A glycine in one of the target's strands, with no side chain to shield its backbone, lay at the centre of this binding site. The target was a blue (type 1) copper domain-containing protein from a Thermoleophilaceae bacterium, and the binder was a nanobody.

Target sequence: MRRLPPLALLAGILAGCGGGGDDEPGRTLSVEAGAPVPVSAKEYSFDPKTIIVASPGPVLFMLKNEGGLAHDLTVTKDGKELGGVAAFAGRGKTKGGAVELPPGEYEFVCSVGDHEQLGMKGKLRVR

Starting nanobody: QVQLQESGGGLVQAGGSLRLSCAASGRTSSIYAMGWFRKAPGKEREFVAAITLSSGNTYYADSVKGRFAFSRDNAKNTVYLQMNSLKPEDTAVYYCVATDIPLSTVVYPQFYQYWGQGTQVTVSS

Structure prediction before any mutation:
């Protein structure tokens, strides 16, 4: 009995038009307190999308811009901006920044233009 | 690819002055910031001061503000830290540091890629 291979309908072969990068589950990165957190930014996602810091204190970001547009990394909680890495442009460039965080659940977003609405956000937990 | 050499440490009485120097060599055109950290026995490394080379902006730890000052010799890729009104609490090994990565904050040692060997400053009472 030969079953026809399922013609996986190549549904949605709209080559070349990816929307935001928010569809992917993303990588989780866990770091020790005080250890630098490497984050990559591009249109329109962060990698990792989840960061876990082992204890409270300064969270140190090393933000690499892999995109063509300016990006930032802004930590937020309850609608308040708490700091991070100020906006910069330049593919392959890195900028460092830090924010002092007590234990809790936070978001980080790109606050440049409409990038957050395009899915450029992640989760940050400080234990 | 950047080397840092400190000099100007030594023994000084409380209330005295020293001038630390840090000469940078290698690929110095990419340096964003230079600065100083210090390590005293039994303590973690402590931020002392930094300068961003393009803007000339200076930053100081509260414990040294008003007593320490940066200057530069542009011709020699050298920064100086003038240390006045020295106290026994300033006794430490002073490390020159540099980074080629722009920073939103300059006070964390983890952001500095290049470290000198250190120079001893001893302030006697």
């Amino acid at each position: 009995m030969r079953r026809l291979p399922p013609l996986a309908l190549l549904a949605g072969i709209l080559a070349g038009c990816g929307g935001g990068g928010d569809d992917e589950p993303g990588r989780t990165l866990s770091v020790e307190a005080g250890a630098p957190v490497p984050v990559s930014a591009k249109e329109y996602s962060f990698d990792p999308k989840t960061i876990i810091v082992a204890s409270p204190g300064p969270v140190l970001f090393m933000l690499k811009n892999e995109g063509g547009l300016a990006h930032d990394l802004t930590v937020t909680k309850d609608g308040k901006e708490l700091g991070g890495v100020a906006a910069f442009a330049g593919r392959g460039k890195t900028k460092g920044g830090a924010v002092e965080l007590p234990p809790g659940e936070y978001e980080f977003v790109c606050s440049v233009g409409d990038h957050e609405q395009l899915g450029m956000k992640g989760k940050l937990r400080v234990r | 690819q950047v080397q840092l050499q400190e000099s100007g440490g030594g023994l000084v009485q409380a209330g005295g002055s020293l001038r630390l120097s840090c000469a940078a060599s290698g690929r110095t055109s990419s340096i964003y910031a230079m600065g100083w950290f210090r390590k005293a026995p039994g303590k973690e490394r402590e931020f002392v001061a930094a300068i961003t080379l393009s803007s000339g902006n200076t930053y100081y730890a509260d414990s040294v503000k008003g007593r320490f000052a940066f200057s530069r010799d542009n011709a020699k890729n050298t920064v100086y830290l003038q240390m006045n009104s020295l106290k026994p609490e300033d006794t430490a090994v002073y490390y020159c540091v540099a980074t080629d990565i722009p920073l939103s904050t300059v006070v964390y040692p983890q952001f500095y890629q290049y470290w000198g060997q250190g120079t001893q400053v001893t302030v006697s009472s």

Numbering runs sequentially along each chain and follows no antibody scheme. Every structure and binding outcome here was computed, and none was measured.

That glycine was Gly96. The nanobody's CDR3 loop lay along it, with binder Pro102 and Ser104 hydrogen-bonding to it, backbone to backbone. Nearby, binder Ile101, Tyr108, Gln110 and Phe111 covered a largely nonpolar surface that included target Leu60 and Met62. Each mutant carried one swap and was compared with the incumbent, the best design up to that point.

## Mutant 1: S104Y

Binder Ser104 paired its backbone with target Gly96, while its hydroxyl bonded to the backbone of target Ala86. Predicted engagement of the target waned sharply with S104Y. The mutant could not be placed reliably, so the cause is uncertain, but a rigid ring may have been too bulky beside the strand.

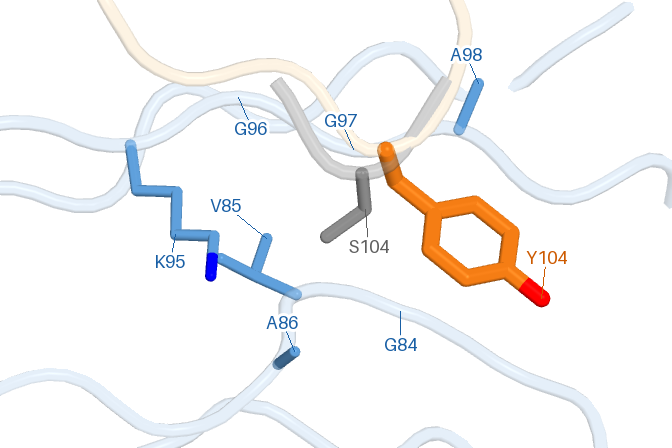
S104Y near target Ala86, Lys95 and Gly96, with the old side chain gray, the new one orange and target residues blue. The close-ups each come from a single predicted structure, whose polar contacts are dashed; the discussion ignores those that don't recur across predictions.

## Mutant 2: F111H

Binder Phe111 rested against target Leu60, Met62, Gly96 and Gly97. With F111H, affinity was expected to fall steeply. No dependable binding arrangement emerged. Histidine's smaller, more polar ring probably suited this greasy patch poorly.

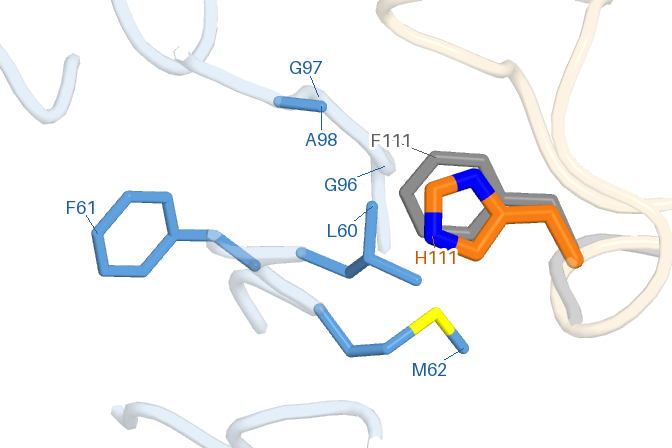
F111H, overlaid on the earlier design's pose, near target Leu60, Met62 and Gly96.

## Mutant 3: F111N

This swap put a short amide in place of the ring covering target Leu60, Met62 and the strand glycines. The modelled affinity conferred by F111N trailed the incumbent's by a wide margin. The mutant's position was again uncertain. Asparagine would bury less nonpolar surface and bring polar atoms that need partners.

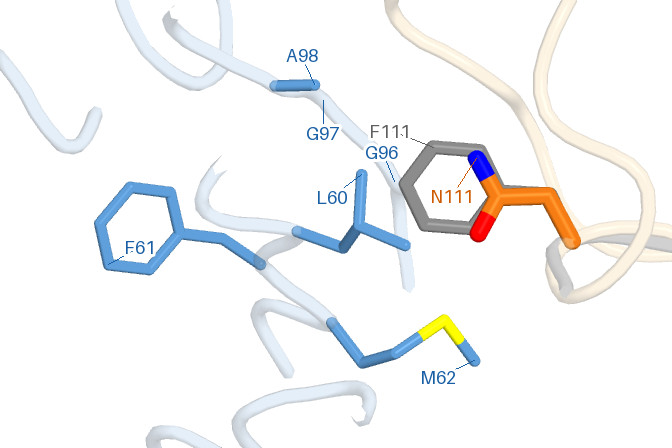
F111N, overlaid on the earlier design's pose, beside target Leu60, Met62 and Gly97.

## Mutant 4: S104K

Lysine replaced the serine that linked the binder to target Ala86 and Gly96. The computed verdict on S104K was greatly reduced binding. The backbone bond to Gly96 survived, but the Ala86 bond disappeared, and binder Thr105 lost touch with target Gly97. A positive charge was plausibly unwelcome so close to target Lys95.

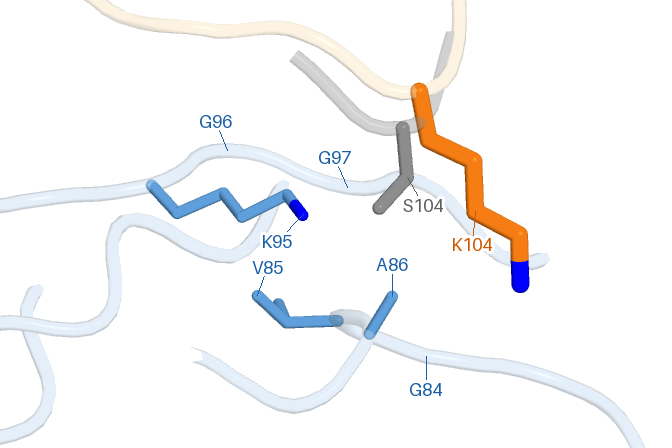
S104K near target Val85, Ala86, Lys95 and Gly96.

## Mutant 5: F111W

Here a larger aromatic replaced the binder phenylalanine lying over target Leu60, Met62, Gly96 and Gly97. Predicted binding with F111W worsened greatly. Tryptophan kept those contacts and reached target Phe61, but binder Pro102 parted from target Lys95, and binder Thr105 from Gly97. The extra bulk may have pried the loop away. The patch seemed to select for size as well as hydrophobicity.

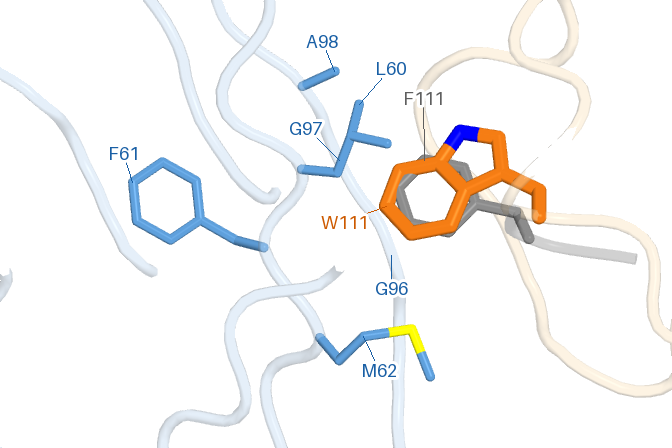
F111W against target Leu60, Phe61, Met62 and Gly96.

## Mutant 6: P102I

Binder Pro102 leaned on target Lys95 and shared a backbone hydrogen bond with Gly96. Modelled engagement by the P102I variant intensified, and it became the incumbent.

Isoleucine retained those contacts and added a backbone bond to target Thr94. Proline has no amide hydrogen to donate, so replacing it probably let the strand pairing extend.

The rest of the loop adjusted too. The hydroxyl of binder Ser104 switched from target Ala86 to the Gly96 backbone, and binder Phe111 reached target Phe61. Binder Leu103 and Thr105 eased away from Gly96 and Gly97, respectively.

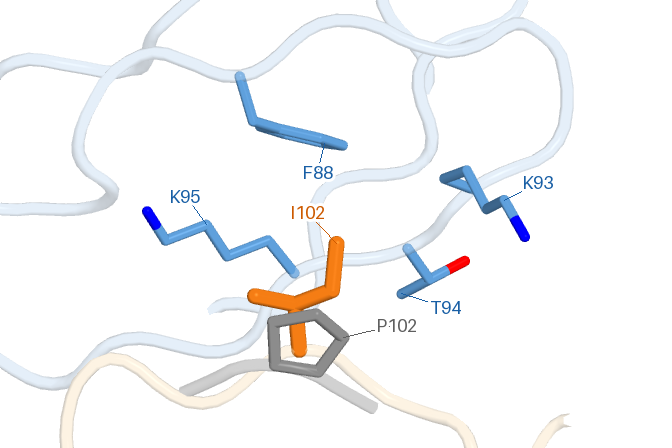
P102I beside target Phe88, Lys93, Thr94 and Lys95.

## Mutant 7: V106S

Binder Val106 sat in CDR3 but made no lasting contact with the target. With V106S added to P102I, affinity was expected to hold about steady. Serine made no lasting contact either, which likely explains the tolerance. The swap was not kept.

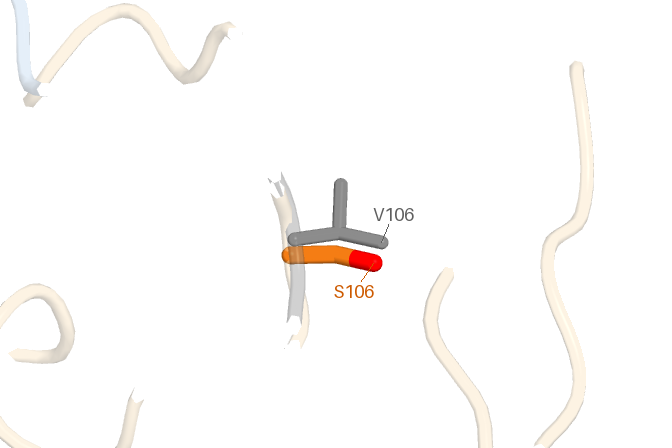
V106S, with no target residue near enough to draw.

## Mutant 8: L103S

In the incumbent, binder Leu103 only grazed target Gly96. The predicted affinity conferred by L103S fell far short of the incumbent's. Serine settled against Gly96, but binder Ile101 lost contact with target Thr94, Ile102 lost its backbone bond there, and the Ser104 hydroxyl released Gly96. Leucine may have supported the loop's shape despite touching so little of the target.

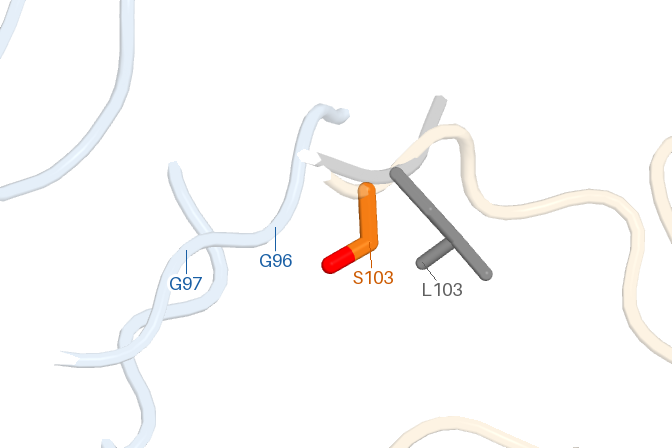
L103S next to target Gly96 and Gly97.

## Mutant 9: Q110F

Binder Gln110 hydrogen-bonded to the backbone of target Gly34 and lay against Pro36 and Leu60. The computed verdict on Q110F was much weaker binding. The binder shifted, with the ring touching target Gly34, Ala35, Pro36 and Leu60 but unable to form the hydrogen bond. Broader nonpolar contact apparently could not replace that polar anchor.

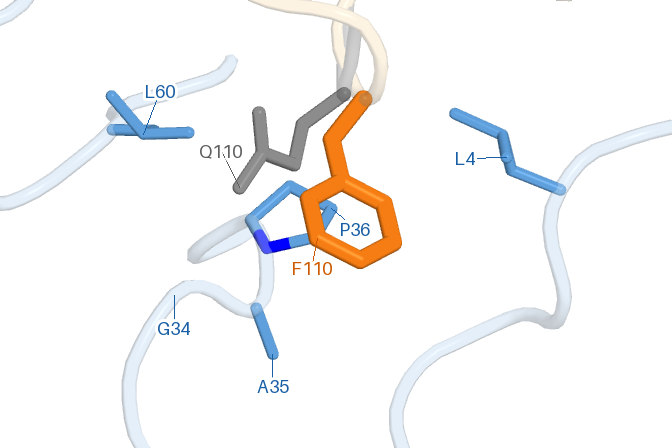
Q110F near target Gly34, Ala35, Pro36 and Leu60, with the old binder overlaid on the new pose.

## Mutant 10: S29D

Binder Ser29, in CDR1, had no persistent target contact. Predicted binding with S29D held roughly level. Aspartate found no steady partner either, so its charge probably mattered little here. The incumbent stayed.

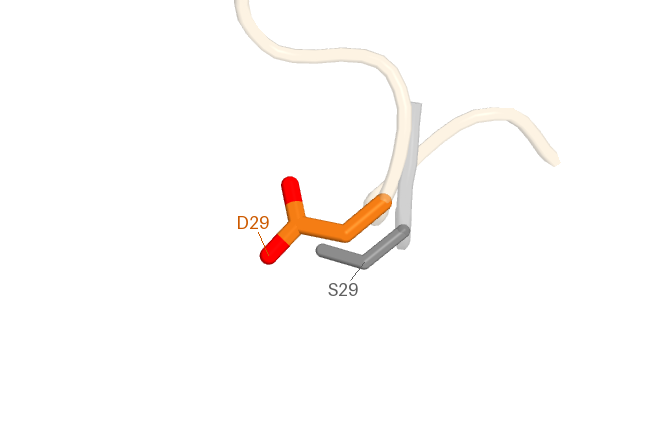
S29D, with no target residue within drawing range.

## Mutant 11: Y108G

Binder Tyr108 spread across target Pro58, Leu60 and Ala98. Modelled engagement by the Y108G variant waned drastically, and no trustworthy placement was found. Glycine removed the whole side chain and added flexibility, and either change could have undermined the interface.

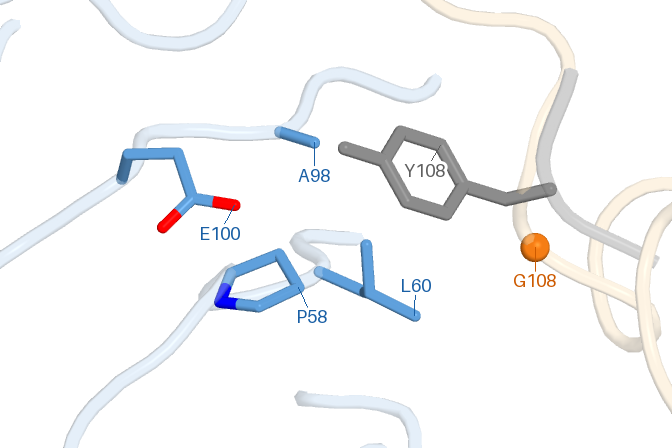
Y108G near target Pro58, Leu60, Ala98 and Glu100.

## Mutant 12: L103T

Threonine replaced the binder leucine that brushed target Gly96. With L103T, affinity was expected to drop a long way. Threonine touched Gly96 and hydrogen-bonded to its backbone, but binder Ser104 lost its bonds to that glycine, and binder Ile102 lost its bond to target Thr94. As with serine, a small polar residue here seemed to disturb the neighbours' strand pairing.

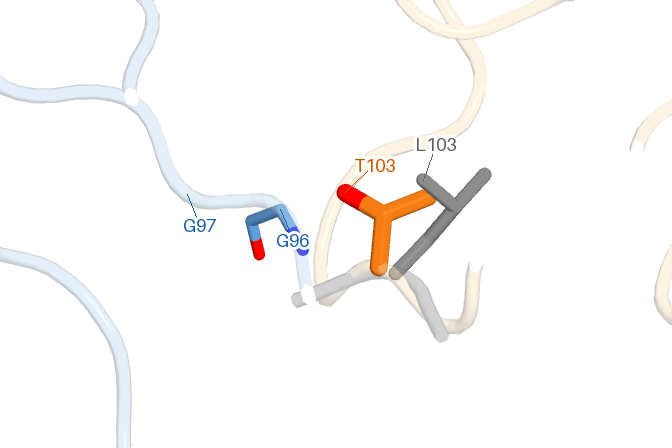
L103T alongside target Gly96 and Gly97.

## Mutant 13: Y108R

A long, positive side chain replaced the binder tyrosine covering target Pro58, Leu60 and Ala98. The computed affinity conferred by Y108R lagged far behind the incumbent's. Arginine kept Pro58 and formed a salt bridge with target Glu100, but gave up Leu60 and Ala98. The charge pair was probably worth less than the lost nonpolar contact.

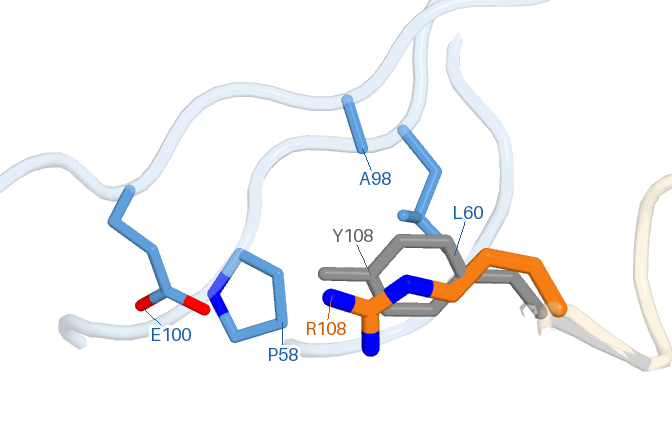
Y108R among target Pro58, Leu60, Ala98 and Glu100.

## Mutant 14: Y108F

This swap removed only the hydroxyl from the binder ring lying over target Pro58, Leu60 and Ala98. The predicted verdict on Y108F was essentially unchanged binding. Phenylalanine kept the same contacts, suggesting that the ring did the work. The incumbent retained its tyrosine.

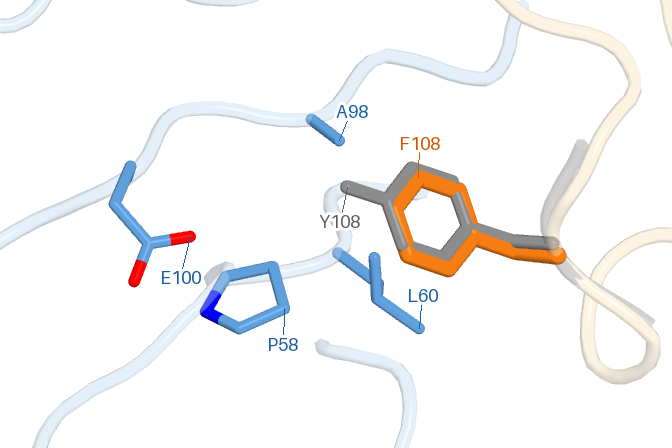
Y108F over target Pro58, Leu60 and Ala98.

## Mutant 15: Q110M

Methionine replaced the similarly sized binder glutamine that bonded to target Gly34 and touched Pro36 and Leu60. Modelled binding with Q110M worsened, though less severely than with phenylalanine. Methionine preserved the Pro36 and Leu60 contacts but lost the Gly34 bond. Together, these mutants suggested that the amide mattered and that a ring's bulk carried a further cost.

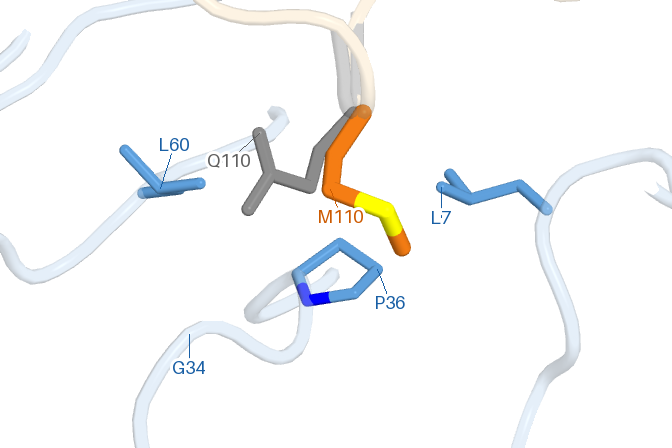
Q110M near target Gly34, Pro36 and Leu60, with the old binder overlaid on the new pose.

## Mutant 16: S104E

In the incumbent, binder Ser104 bonded to the backbone of target Gly96 through its own backbone and its hydroxyl. Predicted engagement by the S104E variant intensified, making it the new incumbent, with P102I carried along.

Glutamate kept the backbone pairing, lay against target Val85, Ala86 and Lys95, regained a hydrogen bond to the Ala86 backbone, and formed a salt bridge with Lys95. A flexible acid could apparently satisfy partners that tyrosine and lysine could not, although those swaps had been tried before P102I.

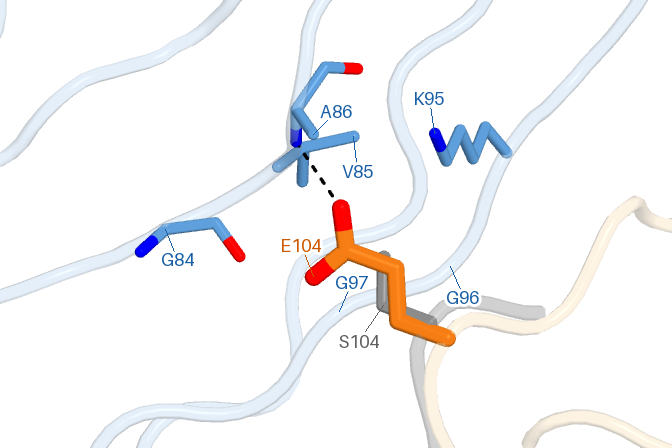
S104E among target Val85, Ala86, Lys95 and Gly96.

## Mutant 17: V106S

Binder Val106, still without a stable target contact, was changed again, now alongside P102I and S104E. With V106S, affinity was expected to stay about the same. Serine again formed no lasting contact, and the swap was left out.

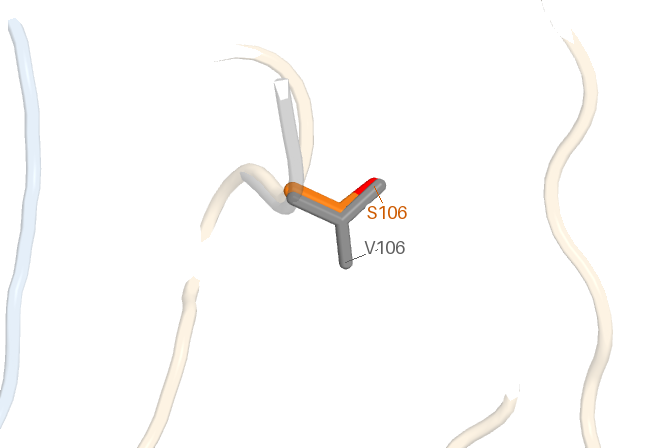
V106S, with no target residue close enough to show.

## What the target wanted

The best design combined P102I and S104E. It was predicted to bind far better than the starting nanobody, and its interface was modelled with confidence.

Final nanobody: QVQLQESGGGLVQAGGSLRLSCAASGRTSSIYAMGWFRKAPGKEREFVAAITLSSGNTYYADSVKGRFAFSRDNAKNTVYLQMNSLKPEDTAVYYCVATDIILETVVYPQFYQYWGQGTQVTVSS

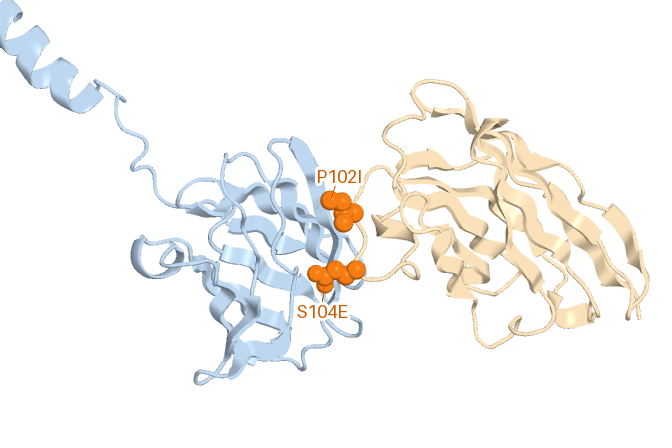
The final complex, with the target pale blue, the binder pale orange and the side chains changed from the start as orange spheres.

The predictions favored a CDR3 that paired its backbone with target Thr94 and Gly96. At binder position 102, that meant a residue with a free backbone NH, though only isoleucine was tried. At 104 they favored glutamate, reaching target Lys95 and Ala86, and disfavored tyrosine and lysine. Between them, Leu103 was preferred to small polar residues.

On the nonpolar surface, the predictions favored phenylalanine at binder position 111, over target Leu60 and Met62, with larger or more polar replacements best avoided. Position 108 needed a ring, tyrosine or phenylalanine, and 110 needed glutamine's bond to target Gly34. Binder Ile101 touched target Met62, Thr94 and Lys95 but was never varied, while positions 29 and 106 tolerated the swaps tried. Across the site, the predictions disfavored gaining a new contact at the expense of the strand pairing or the aromatic cover.